Side-chain swaps in a minibinder against CheW

The target was the chemotaxis protein CheW from an unclassified Leptospira.

Target sequence: MSSDKEDNQYLIFLLEQEAFGLPILKIKEIIEHTEITRVPMMPKFIPGVINLRGNVVPVVDLNSRFYNIPTKINRKTCIIILESELEDSKIDVGVLVDIVNEVVEINEVEAAPTFGSTLKLEFVEGIGKIDDKFVVILNIDTVLDIRELTEWTEQEKALSTE

Starting binder sequence: RRISFEELVEVLREFGYELPENPKSEQADRILQALGPSKIRRIARRLGMSPEEFIREFKRALFIETIREIREKNERQ

The predicted pose of the binder on its target:
Amino acid sequence: MSSDKEDNQYLIFLLEQEAFGLPILKIKEIIEHTEITRVPMMPKFIPGVINLRGNVVPVVDLNSRFYNIPTKINRKTCIIILESELEDSKIDVGVLVDIVNEVVEINEVEAAPTFGSTLKLEFVEGIGKIDDKFVVILNIDTVLDIRELTEWTEQEKALSTE
Amino acid sequence: RRISFEELVEVLREFGYELPENPKSEQADRILQALGPSKIRRIARRLGMSPEEFIREFKRALFIETIREIREKNERQ
């Protein structure tokens, strides 16, 4: 009953040396960085798409989204593959991050304070405590800006009508 | 209940399945398919959980091991 602990495990990763967390239940897989194919007309924080086992997966660059600084690609760079739900369908989205660190249990996640944040509050699910440190837990659906990805898909559908 | 990666290795070996060296979370569905529903059911029963619980715990354990391996790789020069 109280042993549903899958809800309290988080992947800790870094963006510009700042620690962030995502629930591991939201993560399908993690892959090493691979070549991203640019897609014209996307915001800078969506550098393009990748080919994941034959499927086209859009990539969101969180450094660009949060800090307006593109991720510096190196051997430690990873893409976190997430499943997001949109209009009764599910899409995979890749999230480009600097380093993945570890999976931890976080039993206490509190609401984010409304002061002094460099992130928009809608991007924050809460604040987790690990030992004597705090980590921002992201709200994945708001961070990914699924609406822009959907608008791109909707444009393709409109062109095929009449 | 949760199972550790080491416990997972042991129970799979008990049922005649050897995990590949340095298994990755992306291989989870292929490994589960190779086991098949009958063996998954028997392993789950051995562990005192439902087949669905075993599948979830298998994926969780493999994911955590993948992250541990990535961290180790990143710490090497």

All structures and binding effects described here came from computation, not from experiment.

The first candidate combined R2D, R60K and K73L and was a far poorer predicted binder than its parent, the starting design. In the parent, the binder's loop residue R2 formed a salt bridge with target E105, while in helix 4, R60 hydrogen-bonded to target Q9 and K73 paired with target E32. The candidate could not be placed reliably on CheW. Losing both salt bridges was a plausible cause, though no single swap could be blamed.

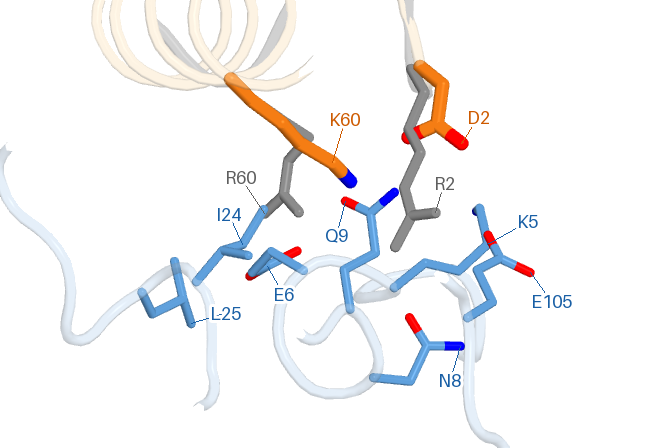
R60K and R2D laid onto the parent's pose near target K5, E6, Q9 and E105, with old side chains gray, new ones orange and target residues blue. The close-ups each come from a single predicted structure, whose polar contacts are dashed; the text counts only contacts that most of the models share.

With R2L alone, predicted affinity fell. Besides pairing with target E105, the arginine had hydrogen-bonded to the target's N8 and K5 backbone and rested against K5 and Q9. Leucine kept only the packing against K5. It could apparently stand in for arginine's hydrocarbon stem, but not for its charged, hydrogen-bonding tip.

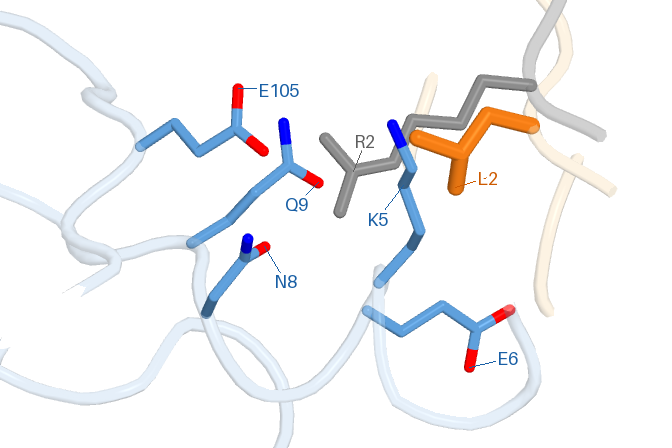
R2L beside target K5, N8, Q9 and E105.

The swaps I64S, I67S and K73H were together predicted to diminish binding greatly. Binder I64 had touched target V103, and I67 had lain among target L11, I30, E102 and V103. No dependable arrangement emerged for the candidate. Small, polar serines would cover this largely nonpolar patch poorly, and histidine, mostly neutral, would be a weak substitute for lysine opposite target E32.

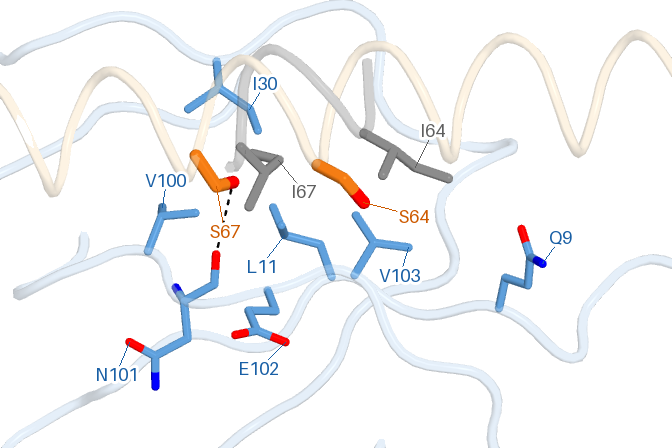
I67S and I64S near target L11, I30, E102 and V103.

A candidate carrying only N74E was predicted to bind far worse. The parent's asparagine lay against target K76, so a glutamate might have seemed a natural partner for that lysine. Yet the modelled complex became uncertain, and the original contact did not explain why.

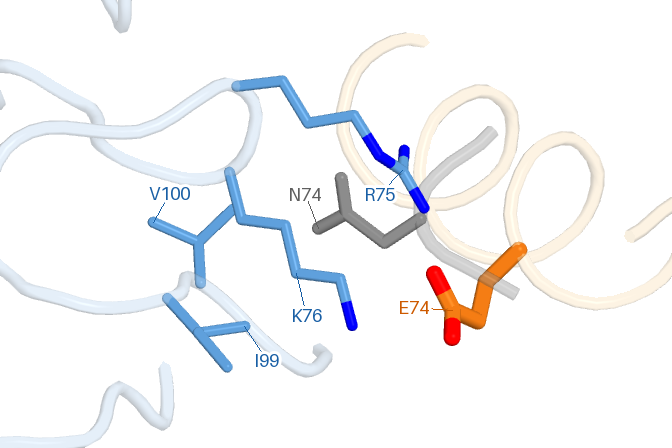
N74E laid onto the parent's pose, beside target R75 and K76.

For N74S, too, the predicted effect was strongly negative. Serine is neutral and polar like asparagine, but shorter, and it left the binder without a well-defined position near target K76. Added negative charge therefore could not be the whole reason for this site's sensitivity.

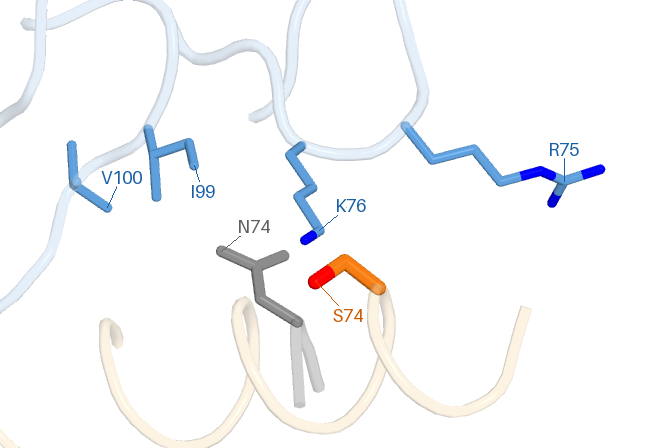
N74S near target R75, K76, I99 and V100.

Predicted affinity fell steeply when R2Q, R60E and R71E were made together. Binder R2 and R71 had formed salt bridges with target E105 and E102, and R60 had leaned on target E6. The new contacts could not be established, but removing three positive charges and adding two negative ones probably suited this acidic surface badly.

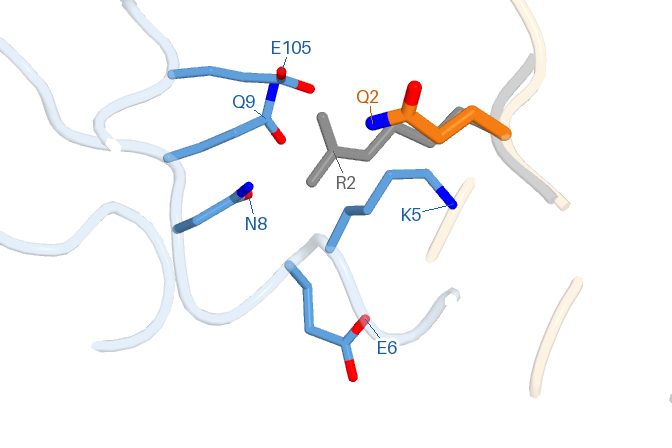
R2Q laid onto the parent's pose, with target K5, N8, Q9 and E105.

R71M on its own gave a much poorer predicted binder. Methionine preserves a long, flexible side chain but cannot make the arginine's salt bridge with target E102. The candidate found no convincing fit, which suggested that the polar end of R71 mattered and that length alone was insufficient.

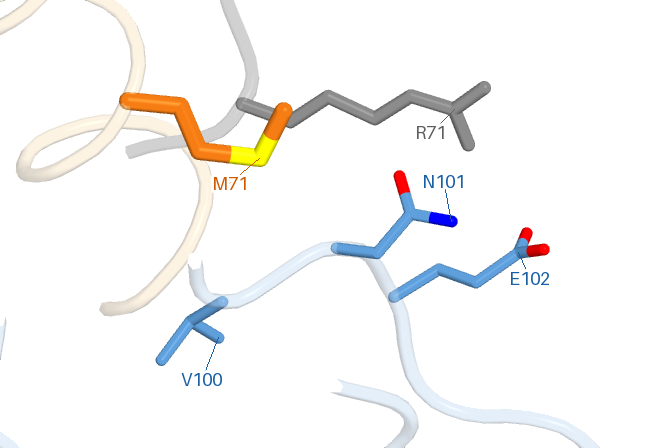
R71M beside target V100, N101 and E102.

The combination of F63L, I67Q and R76L was predicted to bind much worse. Binder F63 had nestled against target I24, I27, I30 and V103, next to the patch covered by I67, whereas binder R76 had no lasting contact. The candidate's placement was unresolved. A smaller side chain at 63 and a polar one at 67 may have eroded the nonpolar center of the interface, although their effects were not separated.

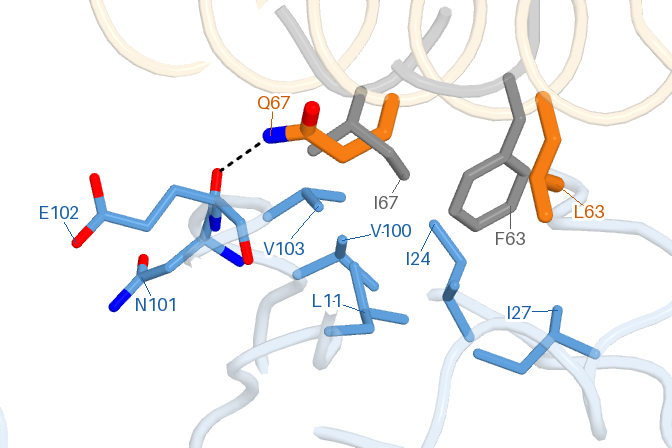
I67Q and F63L among target L11, I24, I27 and V103.

Making R60D, F63I and I64L together had a negative predicted effect. Aspartate would put a like charge near target E6, while the other swaps kept their hydrophobic character but changed the shapes presented to target I24, I27, I30 and V103. That retained character might explain why the loss was less severe than most before it, but there was no trustworthy complex to confirm this.

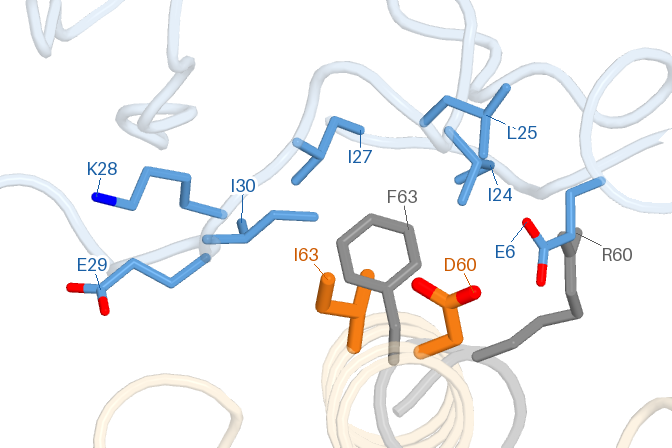
F63I and R60D near target E6, I24, I27 and I30.

N74Q was predicted to diminish binding sharply. Glutamine carries the same amide as the asparagine that met target K76, just one methylene farther out, yet the binding mode became unclear. Taken with the glutamate and serine results, this pointed to a need for asparagine's particular size and geometry.

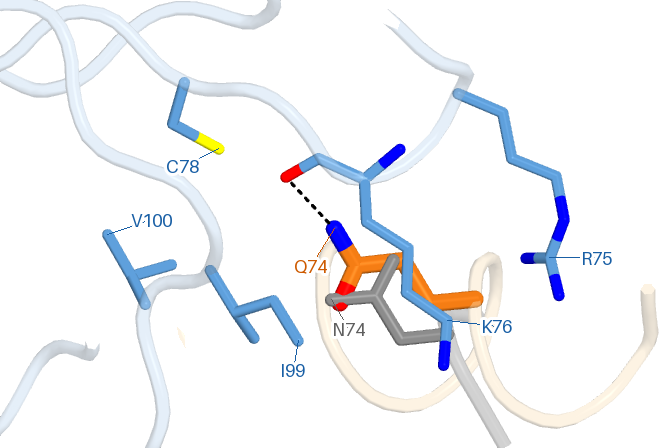
N74Q beside target R75, K76 and C78.

The I64F candidate was a far poorer predicted binder. Isoleucine had made a modest contact with target V103, and with phenylalanine the binder could no longer be positioned with any assurance. Since both residues are hydrophobic, the likelier difficulty was shape, with a broad, rigid ring replacing a compact, branched group.

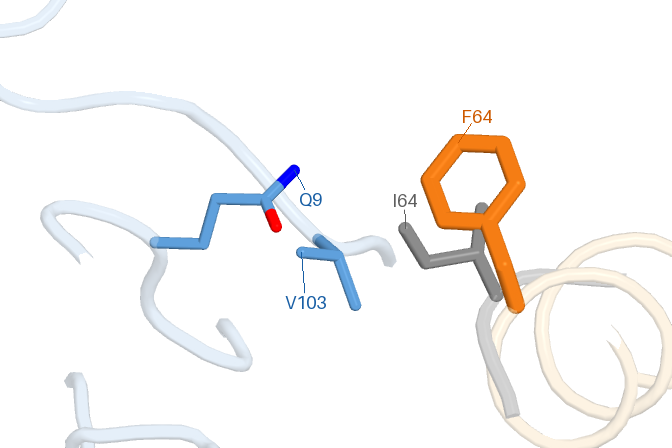
I64F next to target Q9 and V103.

When I67E, R71Y and N74W were combined, predicted affinity fell a long way. These swaps put a charge where the binder had met target L11, I30 and V103, removed the partner of target E102, and added a bulky ring by target K76. Any of them could have contributed, and the resulting structure was too uncertain to tell.

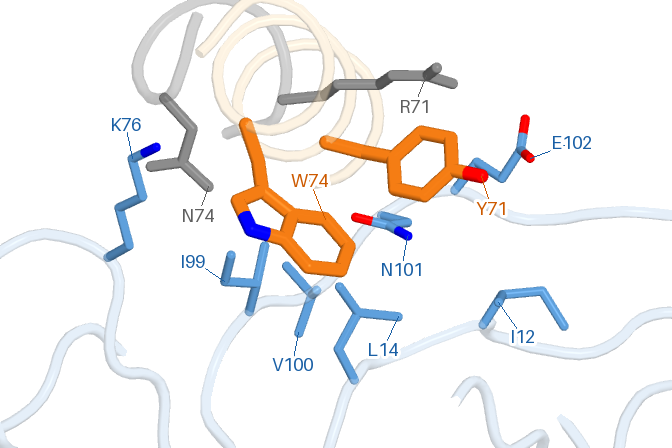
N74W and R71Y laid onto the parent's pose, near target K76, V100 and E102.

A candidate with I64M, I67W and N74T was also predicted to bind far worse. Binder positions 64 and 67, which had shared target V103, stayed hydrophobic, though tryptophan may have been too large for the site. No clear docking geometry resulted, and the loss of N74, already costly in single swaps, could have been enough by itself.

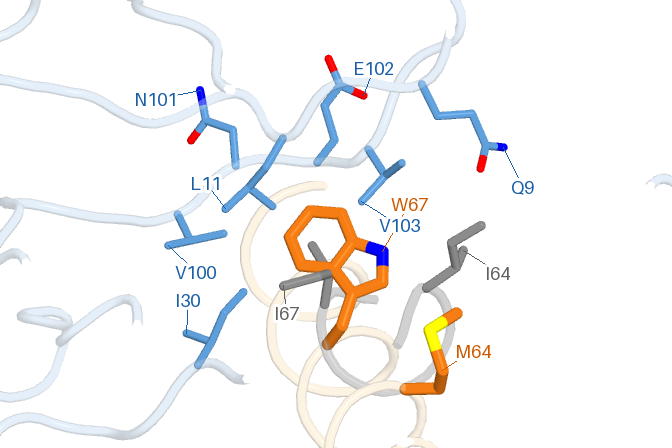
I67W and I64M among target L11, I30, E102 and V103.

The predicted effect of L32M, F58R and I70L together was strongly negative. Of these binder residues, only I70 had touched the target consistently, at V100, and the candidate's own contacts were indeterminate. Replacing phenylalanine with a charged residue might have disturbed the binder's fold, but the interface offered no clear explanation.

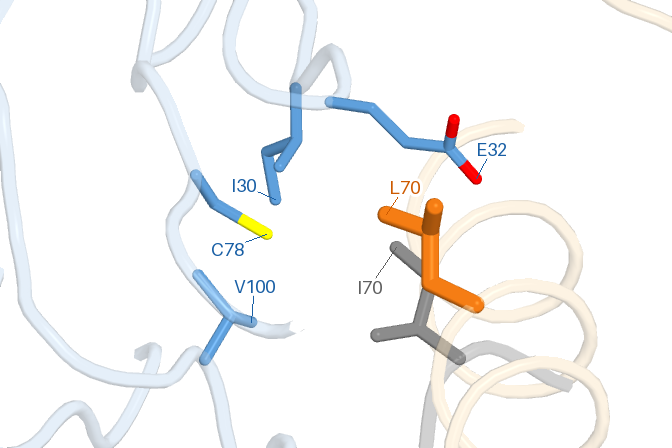
I70L near target I30, E32, C78 and V100.

The single swap D29L was predicted to boost binding greatly, and this candidate became the parent. The aspartate, in helix 2 of the binder, had made no persistent contact, whereas leucine settled against target E29. A reasonable inference was that the swap removed a negative charge that discouraged close approach and supplied a nonpolar surface for the glutamate's hydrocarbon stem.

The binder also shifted on CheW. Its R56 now met target L25, K59 hydrogen-bonded to the backbone of target I27, and T66 touched target I30. Binder E26 no longer sat near the like charge of target E29, while R2 gave up its contacts with target N8 and Q9. One swap in helix 2 had thus changed how helix 4 engaged the target.

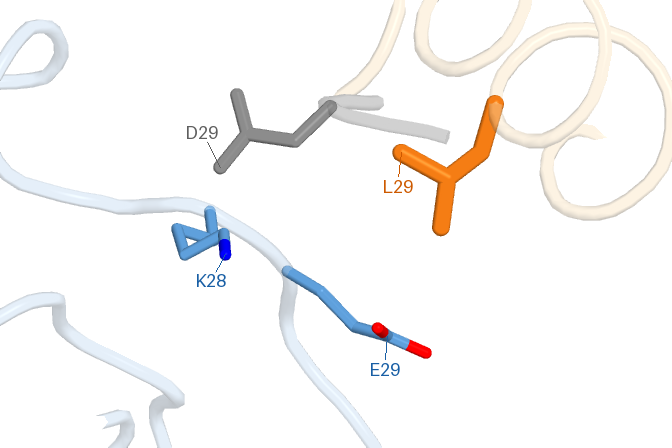
D29L beside target K28 and E29, with the old binder laid onto the new pose.

Made in this new parent, I67L gave a much poorer predicted binder. Isoleucine had by then come to lie along target V100, N101 and E102. Leucine kept V100 and E102 but lost N101, and the binder moved again. Because the two residues are isomers, the fit against this strand seemed to depend on where the side chain branched. I67 was retained.

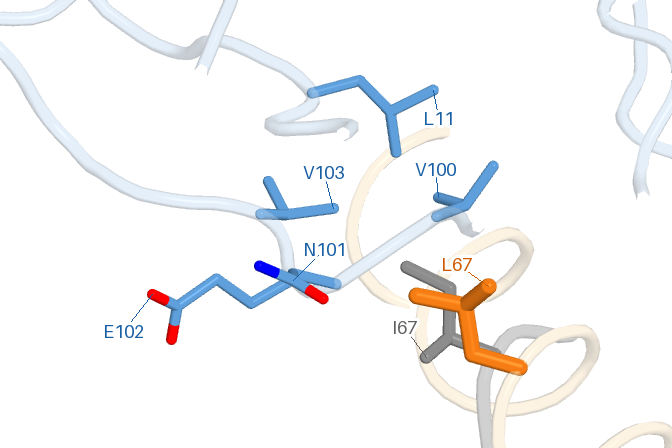
I67L against target V100, N101 and E102.

With E26S, Q33R and I70L added to the D29L parent, predicted affinity rose, and all three swaps were kept. Binder position 26 had no stable contact before or after, and L70 lay against target E32 just as I70 had in the shifted parent. Binder Q33 had only grazed target E29 and R53, whereas R33 packed against R53 despite their like charges.

That added packing, or a more positive helix 2 near target E29, may have helped, but no swap was tested alone. I70L had also appeared in a far poorer candidate, with different companions and a different parent, so its own effect remained unknown.

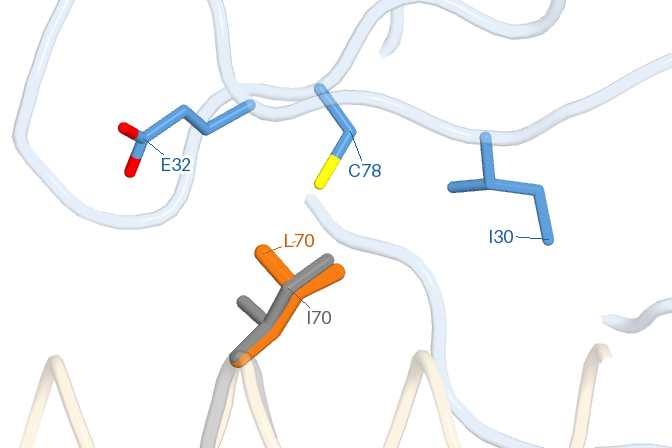
I70L beside target I30, E32 and C78.

This candidate, carrying E26S, D29L, Q33R and I70L, was the best overall. It had a confidently modelled interface and was predicted to bind far better than the starting design.

Final binder sequence: RRISFEELVEVLREFGYELPENPKSSQALRILRALGPSKIRRIARRLGMSPEEFIREFKRALFIETIRELREKNERQ

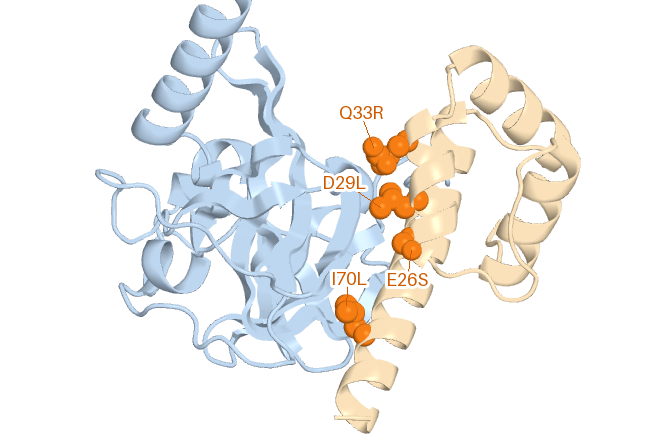
The whole final complex, with the target pale blue, the binder pale orange and the side chains that differ from the start as orange spheres.

The predictions favored a binder that laid closely fitting hydrophobic side chains from helix 4 across CheW: F63 against target I24 and I27 through I30, I64 against target V103, and I67 along target V100 through E102. In helix 2 they favored leucine over aspartate at position 29, facing target E29, the one gain traced to a single swap.

Around this center, the favored side chains were basic or polar. In the final model, binder R2 and K73 formed salt bridges with target E105 and E32, while R56, K59 and R71 hydrogen-bonded to the target's backbone. Binder N74 lay against target R75 with a backbone hydrogen bond, and asparagine was preferred to every replacement tried there, although those comparisons all preceded the shift in pose.

The predictions argued against trading R2 or R71 for nonpolar residues and, less directly, against acidic side chains facing the target's glutamates or polar ones in the hydrophobic center. They also discouraged treating similar residues as interchangeable, since I64F, I67L and N74Q each preserved the general chemistry of a position and each carried a large predicted cost.